Q: A phenylalanine on one strand of the target, bacterial macrophage migration inhibitory factor (MIF), meets two helices and a strand of this 67-residue minibinder.

The target sequence is: MSYLVFCTFDLKNATSQDYQNAYADLANIGLKKVVVNNSGAQVVIPTTAAMGAFNGSDASAVCTDIRSRVQATFAKRGFKSEIFVVTGGDWAWASGAT

The binder starts as: MARFQRNIRWFLEQLPGNRDVVLQEIFSDEIKDEVIRFAEELKAEAESGTLVVDGNILTLIFRRKPQ

Folding the sequences together gives this model.
Amino acid sequence: MSYLVFCTFDLKNATSQDYQNAYADLANIGLKKVVVNNSGAQVVIPTTAAMGAFNGSDASAVCTDIRSRVQATFAKRGFKSEIFVVTGGDWAWASGAT
Amino acid sequence: MARFQRNIRWFLEQLPGNRDVVLQEIFSDEIKDEVIRFAEELKAEAESGTLVVDGNILTLIFRRKPQ
């Protein structure tokens, strides 16, 4: 099943470069600042947030996996951060969202 | 904390007919009370939900009301 995962975060005492690095790391995981919905439109994700679609056995498993991966990569960078990860069930946001 | 709530509510509005949502938060002690309060608001608005706080990790699993 495909699940829509949203991550919003805050980095403490961070520079512009730290945020660029954070976004790059999230993109490597699959969480992006700009996504394309099923209608082909680009949707810009809110500031200090990123989103992507992921396959998994259930929403809780996907949420935990993505949260732990984000937490680990930010810890490796030495970021002091606050992280929220939210997972919807099957992807359904592509049906005409603008 | 207002930015986080606004961002999360934006995301929830993007989820049509799928009512199952899992939220996990890693928070500092400074914002713990606000994070728990927000999670309780979401749970109260939901059809059903389970909220667990373990250390600095909050997990909320909830079913959104239709529409």
């Amino acid at each position: 099943m495909s699940y829509l995962v949203f991550c919003t975060f805050d980095l403490k005492n961070a520079t512009s470069q730290d945020y660029q690095n954070a976004y790059a790391d999230l993109a490597n995981i699959g969480l992006k600042k700009v996504v394309v919905n099923n209608s082909g439109a680009q949707v810009v994700i809110p500031t200090t947030a990123a989103m992507g679609a992921f396959n998994g056995s259930d929403a809780s498993a996907v949420c935990t996996d993505i949260r732990s991966r984000v937490q680990a990569t930010f810890a490796k960078r030495g970021f002091k951060s606050e992280i929220f990860v939210v997972t919807g069930g099957d992807w359904a946001w592509a049906s005409g969202a603008t | 904390m207002a930015r986080f709530q606004r961002n999360i509510r934006w995301f929830l509005e993007q989820l049509p007919g799928n009512r199952d949502v899992v939220l996990q938060e890693i928070f500092s002690d400074e914002i713990k009370d606000e994070v728990i309060r927000f999670a309780e608001e979401l749970k109260a608005e939901a059809e059903s939900g389970t909220l667990v706080v373990d250390g600095n990790i909050l997990t909320l699993i909830f079913r959104r009301k239709p529409q």

How do they fit together?

A: That residue is target Phe84. The binder's first helix lies across the target's sheet, while its first strand pairs with the sheet's edge. All structures and outcomes here are computed predictions, with no binding measured. Each mutant is compared with the parent sequence, the best binder so far, and its mutations are kept only if it does better.

Q: What do Asp20Asn and Gln24Glu do in that binder strand?

A: Asp20 makes a backbone hydrogen bond with target Gly89, and Gln24 bonds to target Thr64, Arg67 and Val85. Predicted affinity is about the same. The backbone bonds persist and Glu24 forms a salt bridge with Arg67, probably trading one good polar contact for another.

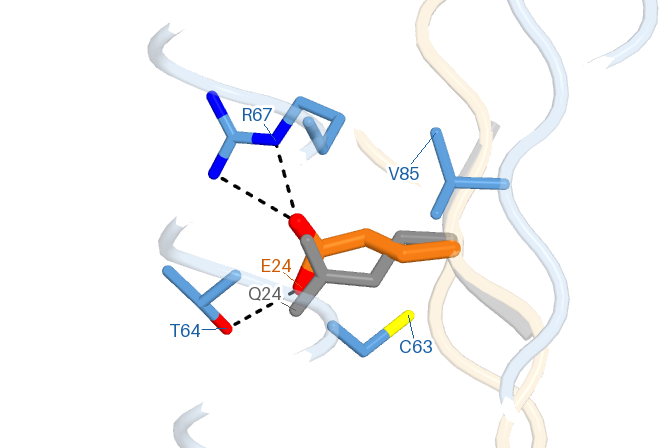
Gln24Glu near target Thr64 and Arg67, with the old side chain gray, the new one orange and target residues blue. Here and below, any dashes link polar atoms that lie close in one sampled model; the discussion ignores those that don't recur across predictions.

Q: And Trp10Phe with Gln14Arg, in the first helix?

A: Trp10 rests against target Phe6, Val43, Ile45, Pro46 and Met51, while Gln14 has no steady partner. The predicted effect is neutral. Phe10 keeps only Pro46 and Arg14 finds no lasting contact, so the contacts don't explain this tolerance.

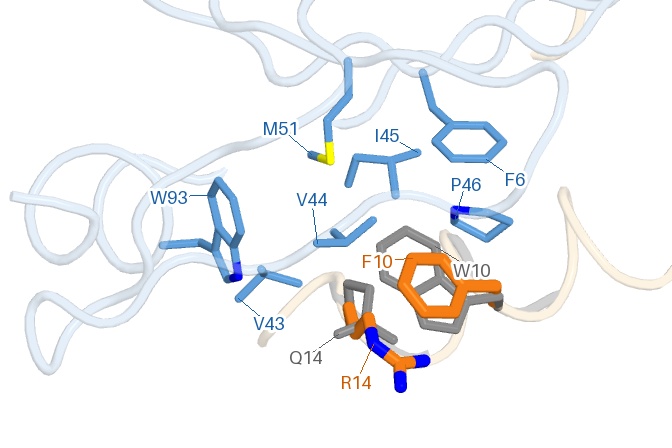
Trp10Phe and Gln14Arg, with target Phe6, Pro46, Met51 and Trp93.

Q: What about Trp10Ile with Ile26Gly?

A: Trp10 covers that same hydrophobic patch, and Ile26, on the strand, leans against target Arg67 and Gln71. This mutant underperforms in silico. Ile10 reaches only target Pro46, and Gly26 keeps just the backbone bond to target Ile83. Lost packing or a floppier strand may be responsible, but the two mutations can't be separated.

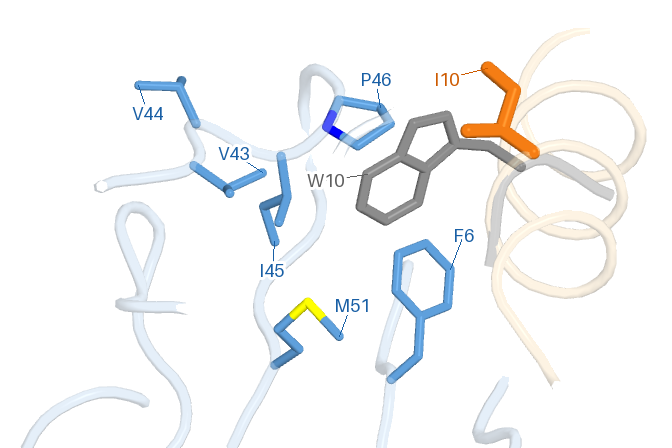
Trp10Ile beside target Phe6, Ile45, Pro46 and Met51.

Q: How does Ile8Met fare?

A: From the first helix, Ile8 touches target Thr8, Phe84 and Val86. The mutant performs like the parent sequence in silico. Met8 loses the threonine but keeps both hydrophobic partners, which may suffice.

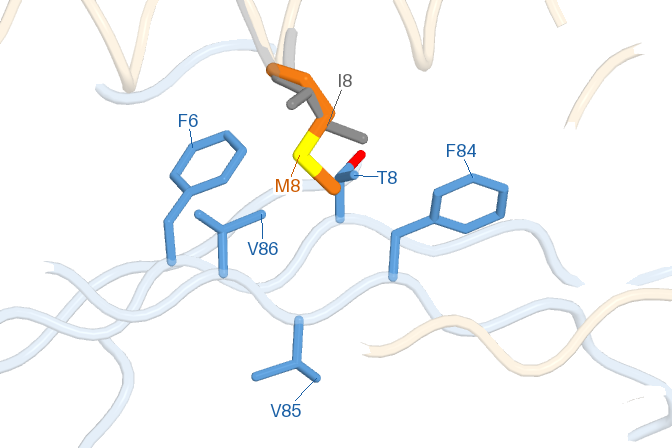
Ile8Met among target Thr8, Phe84 and Val86.

Q: And Val35Met, in the second helix?

A: Val35 sits against target Phe84. Predicted affinity hardly moves. Met35 holds that contact, suggesting room for a longer side chain, although binder Met1, Phe4 and Ile8 lose some packing.

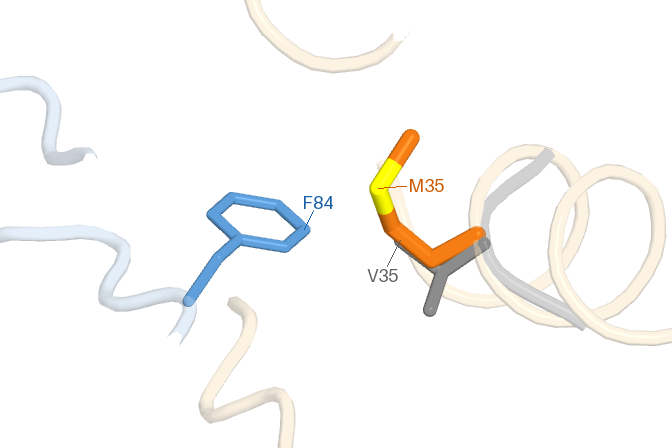
Val35Met next to target Phe84.

Q: What happens with Ile26Leu?

A: Ile26 lies against target Arg67 and Gln71, and the mutant is expected to bind about equally well. Leu26 exchanges Arg67 for target Ile83 while keeping Gln71 and the backbone bond, apparently an even trade.

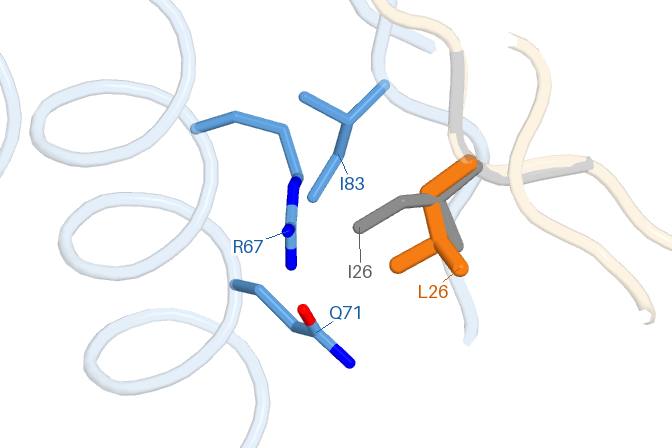
Ile26Leu with target Arg67, Gln71 and Ile83.

Q: What about Asp20Gly?

A: Asp20 pairs through its backbone with target Gly89. The predicted effect is negligible. Gly20 loses that bond and only grazes target Thr87 and Gly88, so this end of the pairing seems to contribute little.

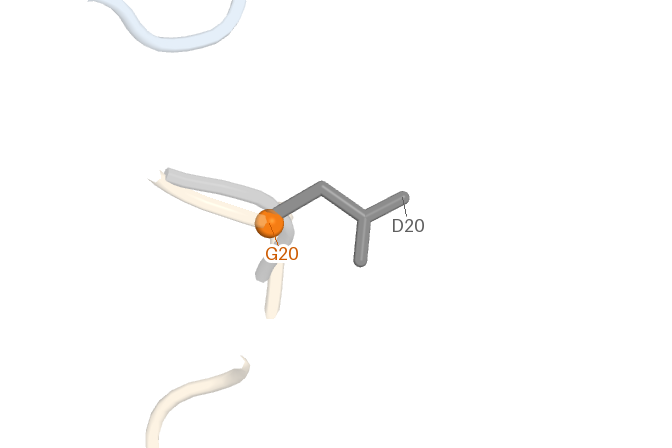
Asp20Gly, with no target residue near enough to be drawn.

Q: And Leu23Phe, further along the strand?

A: Leu23 contacts target Val86. Predicted affinity stays level. Phe23 also reaches target Phe84, but binder Asn7 loses touch with target Pro46, perhaps offsetting the gain.

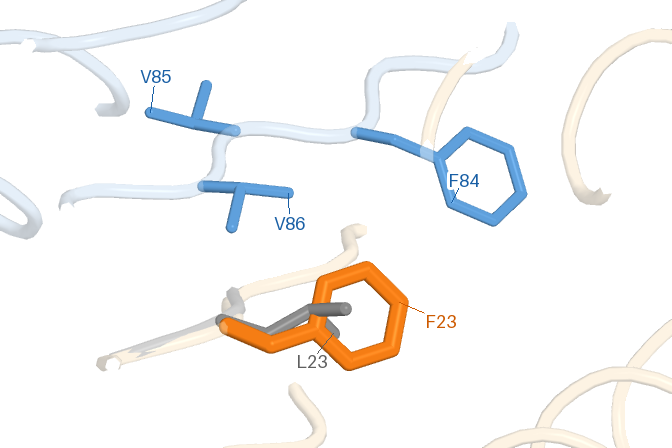
Leu23Phe beside target Phe84 and Val86.

Q: What do Val22Tyr and Ile31Tyr do together?

A: Val22, on the strand, nestles against Ala59, Ser60 and Cys63 of a target helix, and Ile31, in a loop, touches target Glu82. The mutant is expected to be a weaker binder. Tyr22 loses Cys63, while Tyr31 keeps Glu82 and adds a hydrogen bond to target Lys12. A ring may be too bulky at position 22, though neither mutation is tested alone.

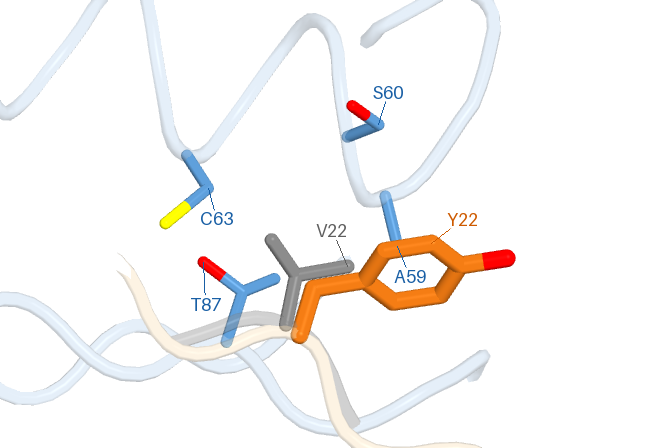
Val22Tyr facing target Ala59, Ser60 and Cys63.

Q: How about Asn18Ala with Glu25Ala?

A: Asn18, in a loop, hydrogen-bonds to the backbone of target Gly89 and Asp90. Glu25, on the strand, lies against target Phe84. Predicted affinity is far higher, and this mutant becomes the parent sequence. Ala18 has no steady contact, and Ala25 still touches Phe84. Removing a charge beside that ring may lower the cost of shedding water, or the loop may settle more comfortably. No new contact explains the gain, and neither mutation can take sole credit.

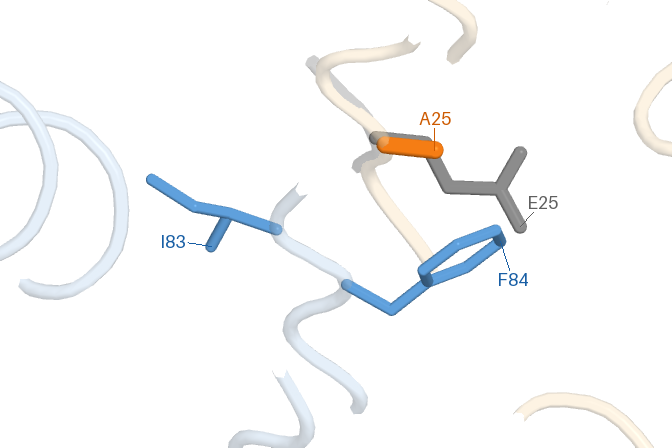
Glu25Ala near target Ile83 and Phe84.

Q: What does Phe4Trp do in the first helix?

A: Phe4 touches target Thr8, Phe9, Asp10, Glu82 and Phe84. The mutant outperforms the parent sequence in silico and replaces it. Trp4 keeps only Phe84, while binder Arg3 loses its salt bridge to target Asp10 and meets target Thr47. Binder Asp20 gains a backbone bond to target Gly89. The larger ring may fit Phe84 better, but the contacts offer no clear explanation.

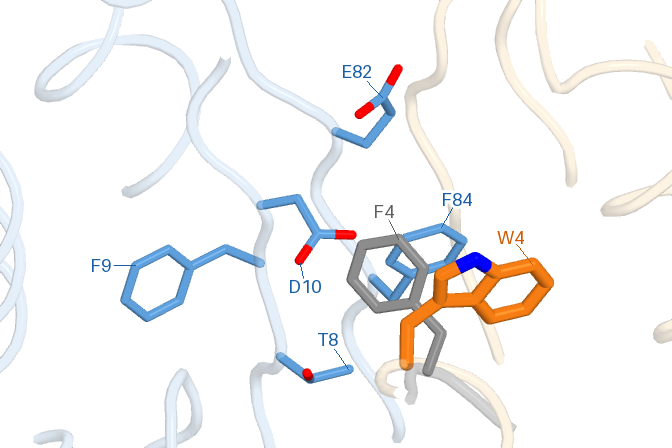
Phe4Trp among target Thr8, Asp10, Glu82 and Phe84.

Q: And Ile8Leu on that background?

A: Ile8 still meets target Thr8, Phe84 and Val86. The predicted effect is neutral. Leu8 swaps Val86 for target Phe6, probably covering a comparable hydrophobic area.

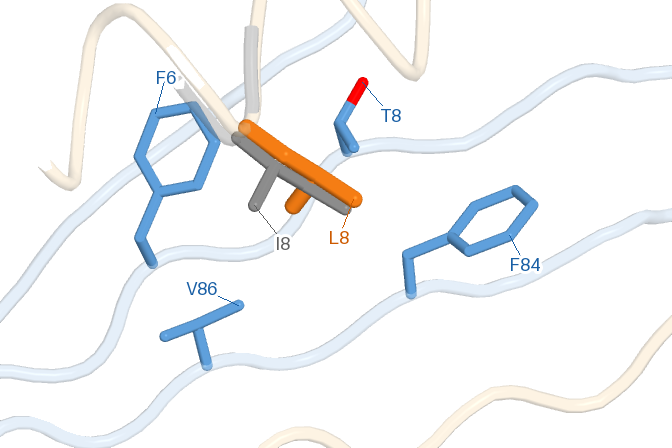
Ile8Leu with target Phe6, Thr8, Phe84 and Val86.

Q: What about Leu23Lys with Phe27Ile?

A: Leu23 now only brushes target Val85 and Val86, as loop residue Phe27 does target Glu82. Predicted affinity is lower. Lys23 contacts Val86, and Ile27 has no steady partner. Binder Asp20 and Ser28 lose their hydrogen bonds to the target, and binder Glu30 approaches the like-charged Glu82. These shifts, or a charge on a hydrophobic surface, could be the cause, and either mutation may contribute.

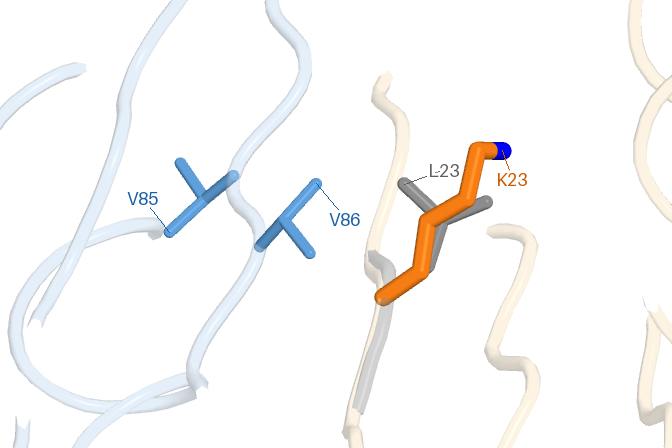
Leu23Lys beside target Val85 and Val86.

Q: How do Ile8Val and Phe27Tyr fare?

A: Ile8 spans target Thr8, Phe84 and Val86, while Phe27 skims target Glu82. In silico, the mutant roughly matches the parent sequence. Val8 retains only Val86 and Tyr27 stays peripheral, suggesting that a smaller hydrophobic residue can serve at position 8.

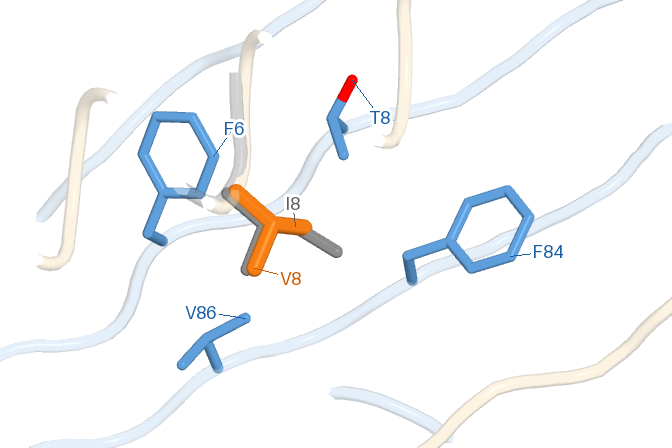
Ile8Val near target Thr8, Phe84 and Val86.

Q: And Gln24Glu with Ile26Ser?

A: The Gln24 side chain meets target Cys63, Thr64 and Arg67, and Ile26 meets target Arg67 and Gln71. Little changes in predicted affinity. Glu24 again forms a salt bridge with Arg67, and Ser26 hydrogen-bonds to Gln71. With the backbone pairing intact, polar contacts may compensate for lost packing.

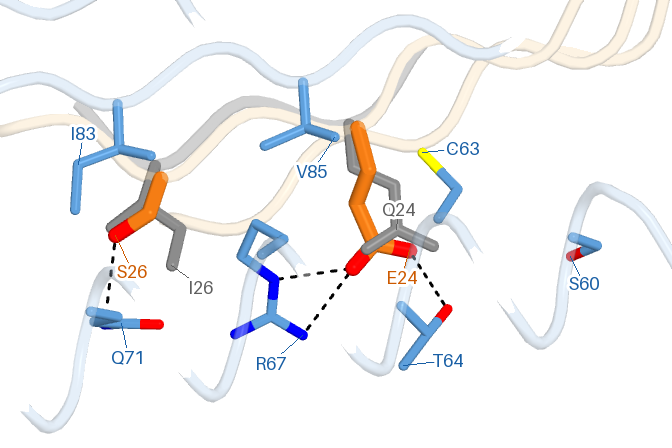
Gln24Glu and Ile26Ser alongside target Thr64, Arg67 and Gln71.

Q: What does Val35Ile do?

A: Val35 adjoins target Phe84, and the mutant is expected to be a similar binder. Ile35 keeps that contact and binder Ile31 joins it, so the position seems to accept various hydrophobic shapes.

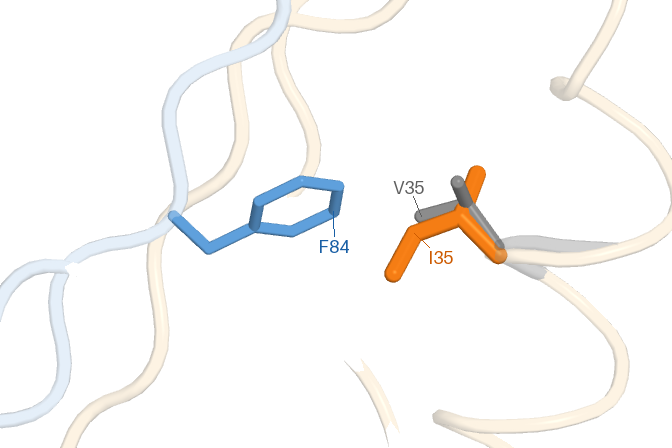
Val35Ile next to target Phe84.

Q: What about Leu12Met with Ala18Val?

A: Leu12, in the first helix, scarcely reaches target Val86, and Ala18 grazes target Gly88 and Gly89. The predicted effect is negligible. Met12 has no steady contact, while Val18 settles against target Gly88 and Trp91, perhaps too near the rim to matter.

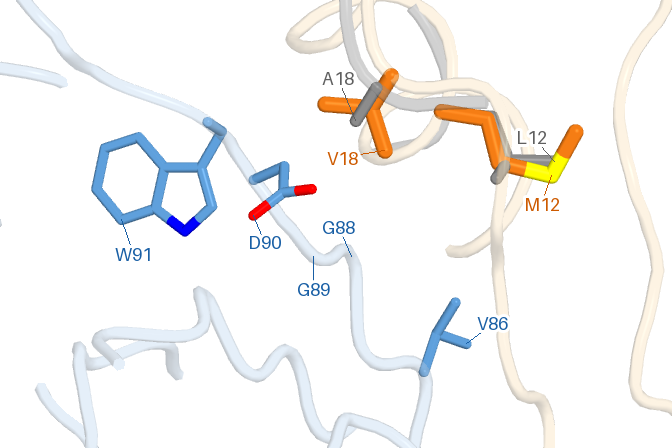
Ala18Val and Leu12Met, with target Val86, Gly88 and Trp91.

Q: And Asp20Ser with Phe27Ala?

A: Asp20 bonds to target Gly89, and Phe27 lightly touches target Glu82. Predicted affinity is essentially unchanged. Ser20 keeps the backbone bond and Ala27 remains marginal, so neither original side chain appears essential.

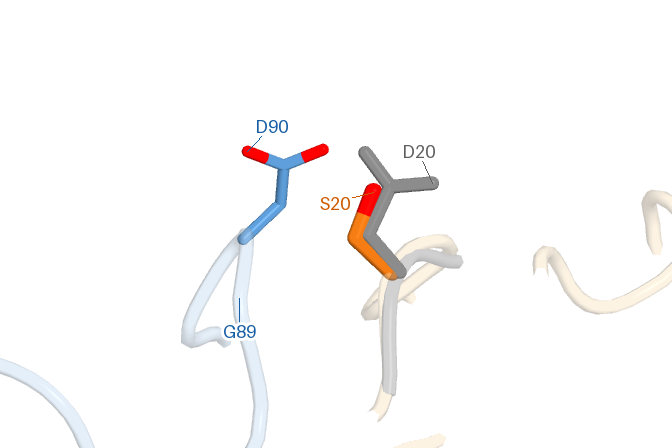
Asp20Ser near target Gly89 and Asp90.

Q: Which design ranks best overall?

A: The one carrying Phe4Trp, Asn18Ala and Glu25Ala, which is expected to be a far stronger binder than the start and has a confidently modelled interface.

Its sequence is: MARWQRNIRWFLEQLPGARDVVLQAIFSDEIKDEVIRFAEELKAEAESGTLVVDGNILTLIFRRKPQ

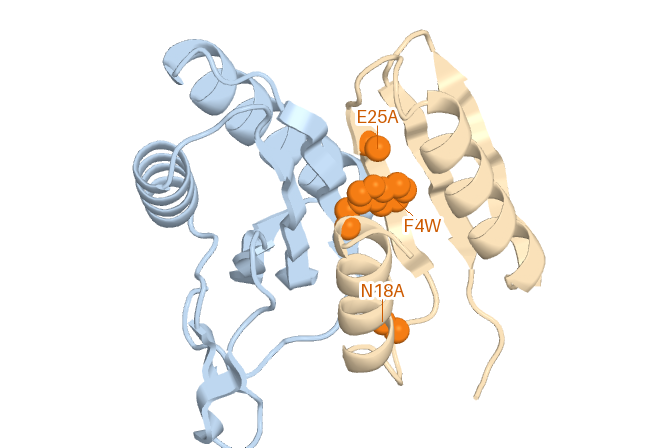
The whole complex, with the target pale blue, the binder pale orange and side chains that differ from the start as orange spheres.

Q: So what does this target want from a binder?

A: The predictions favor uncharged, hydrophobic cover for target Phe84: tryptophan at binder position 4, aliphatic residues at 8 and 35, and alanine at 25, whose benefit appears together with Ala18. In the best model, binder Trp10 and Phe11 cover the patch around target Phe6 and Met51, and binder Asn7 hydrogen-bonds to target Thr8 and Thr47, though positions 7 and 11 are never varied.

Binder positions 22, 24 and 26 pair through their backbones with target Thr87, Val85 and Ile83. There the predictions favor a compact valine at 22, glutamine or glutamate at 24, and a side chain at 26 that reaches target Gln71. They disfavor Ile10 with Gly26, tyrosines at both 22 and 31, and Lys23 with Ile27. By inference, a design should avoid stripping packing from helix and strand together, crowding the target helix, or placing charge against the hydrophobic face of the sheet.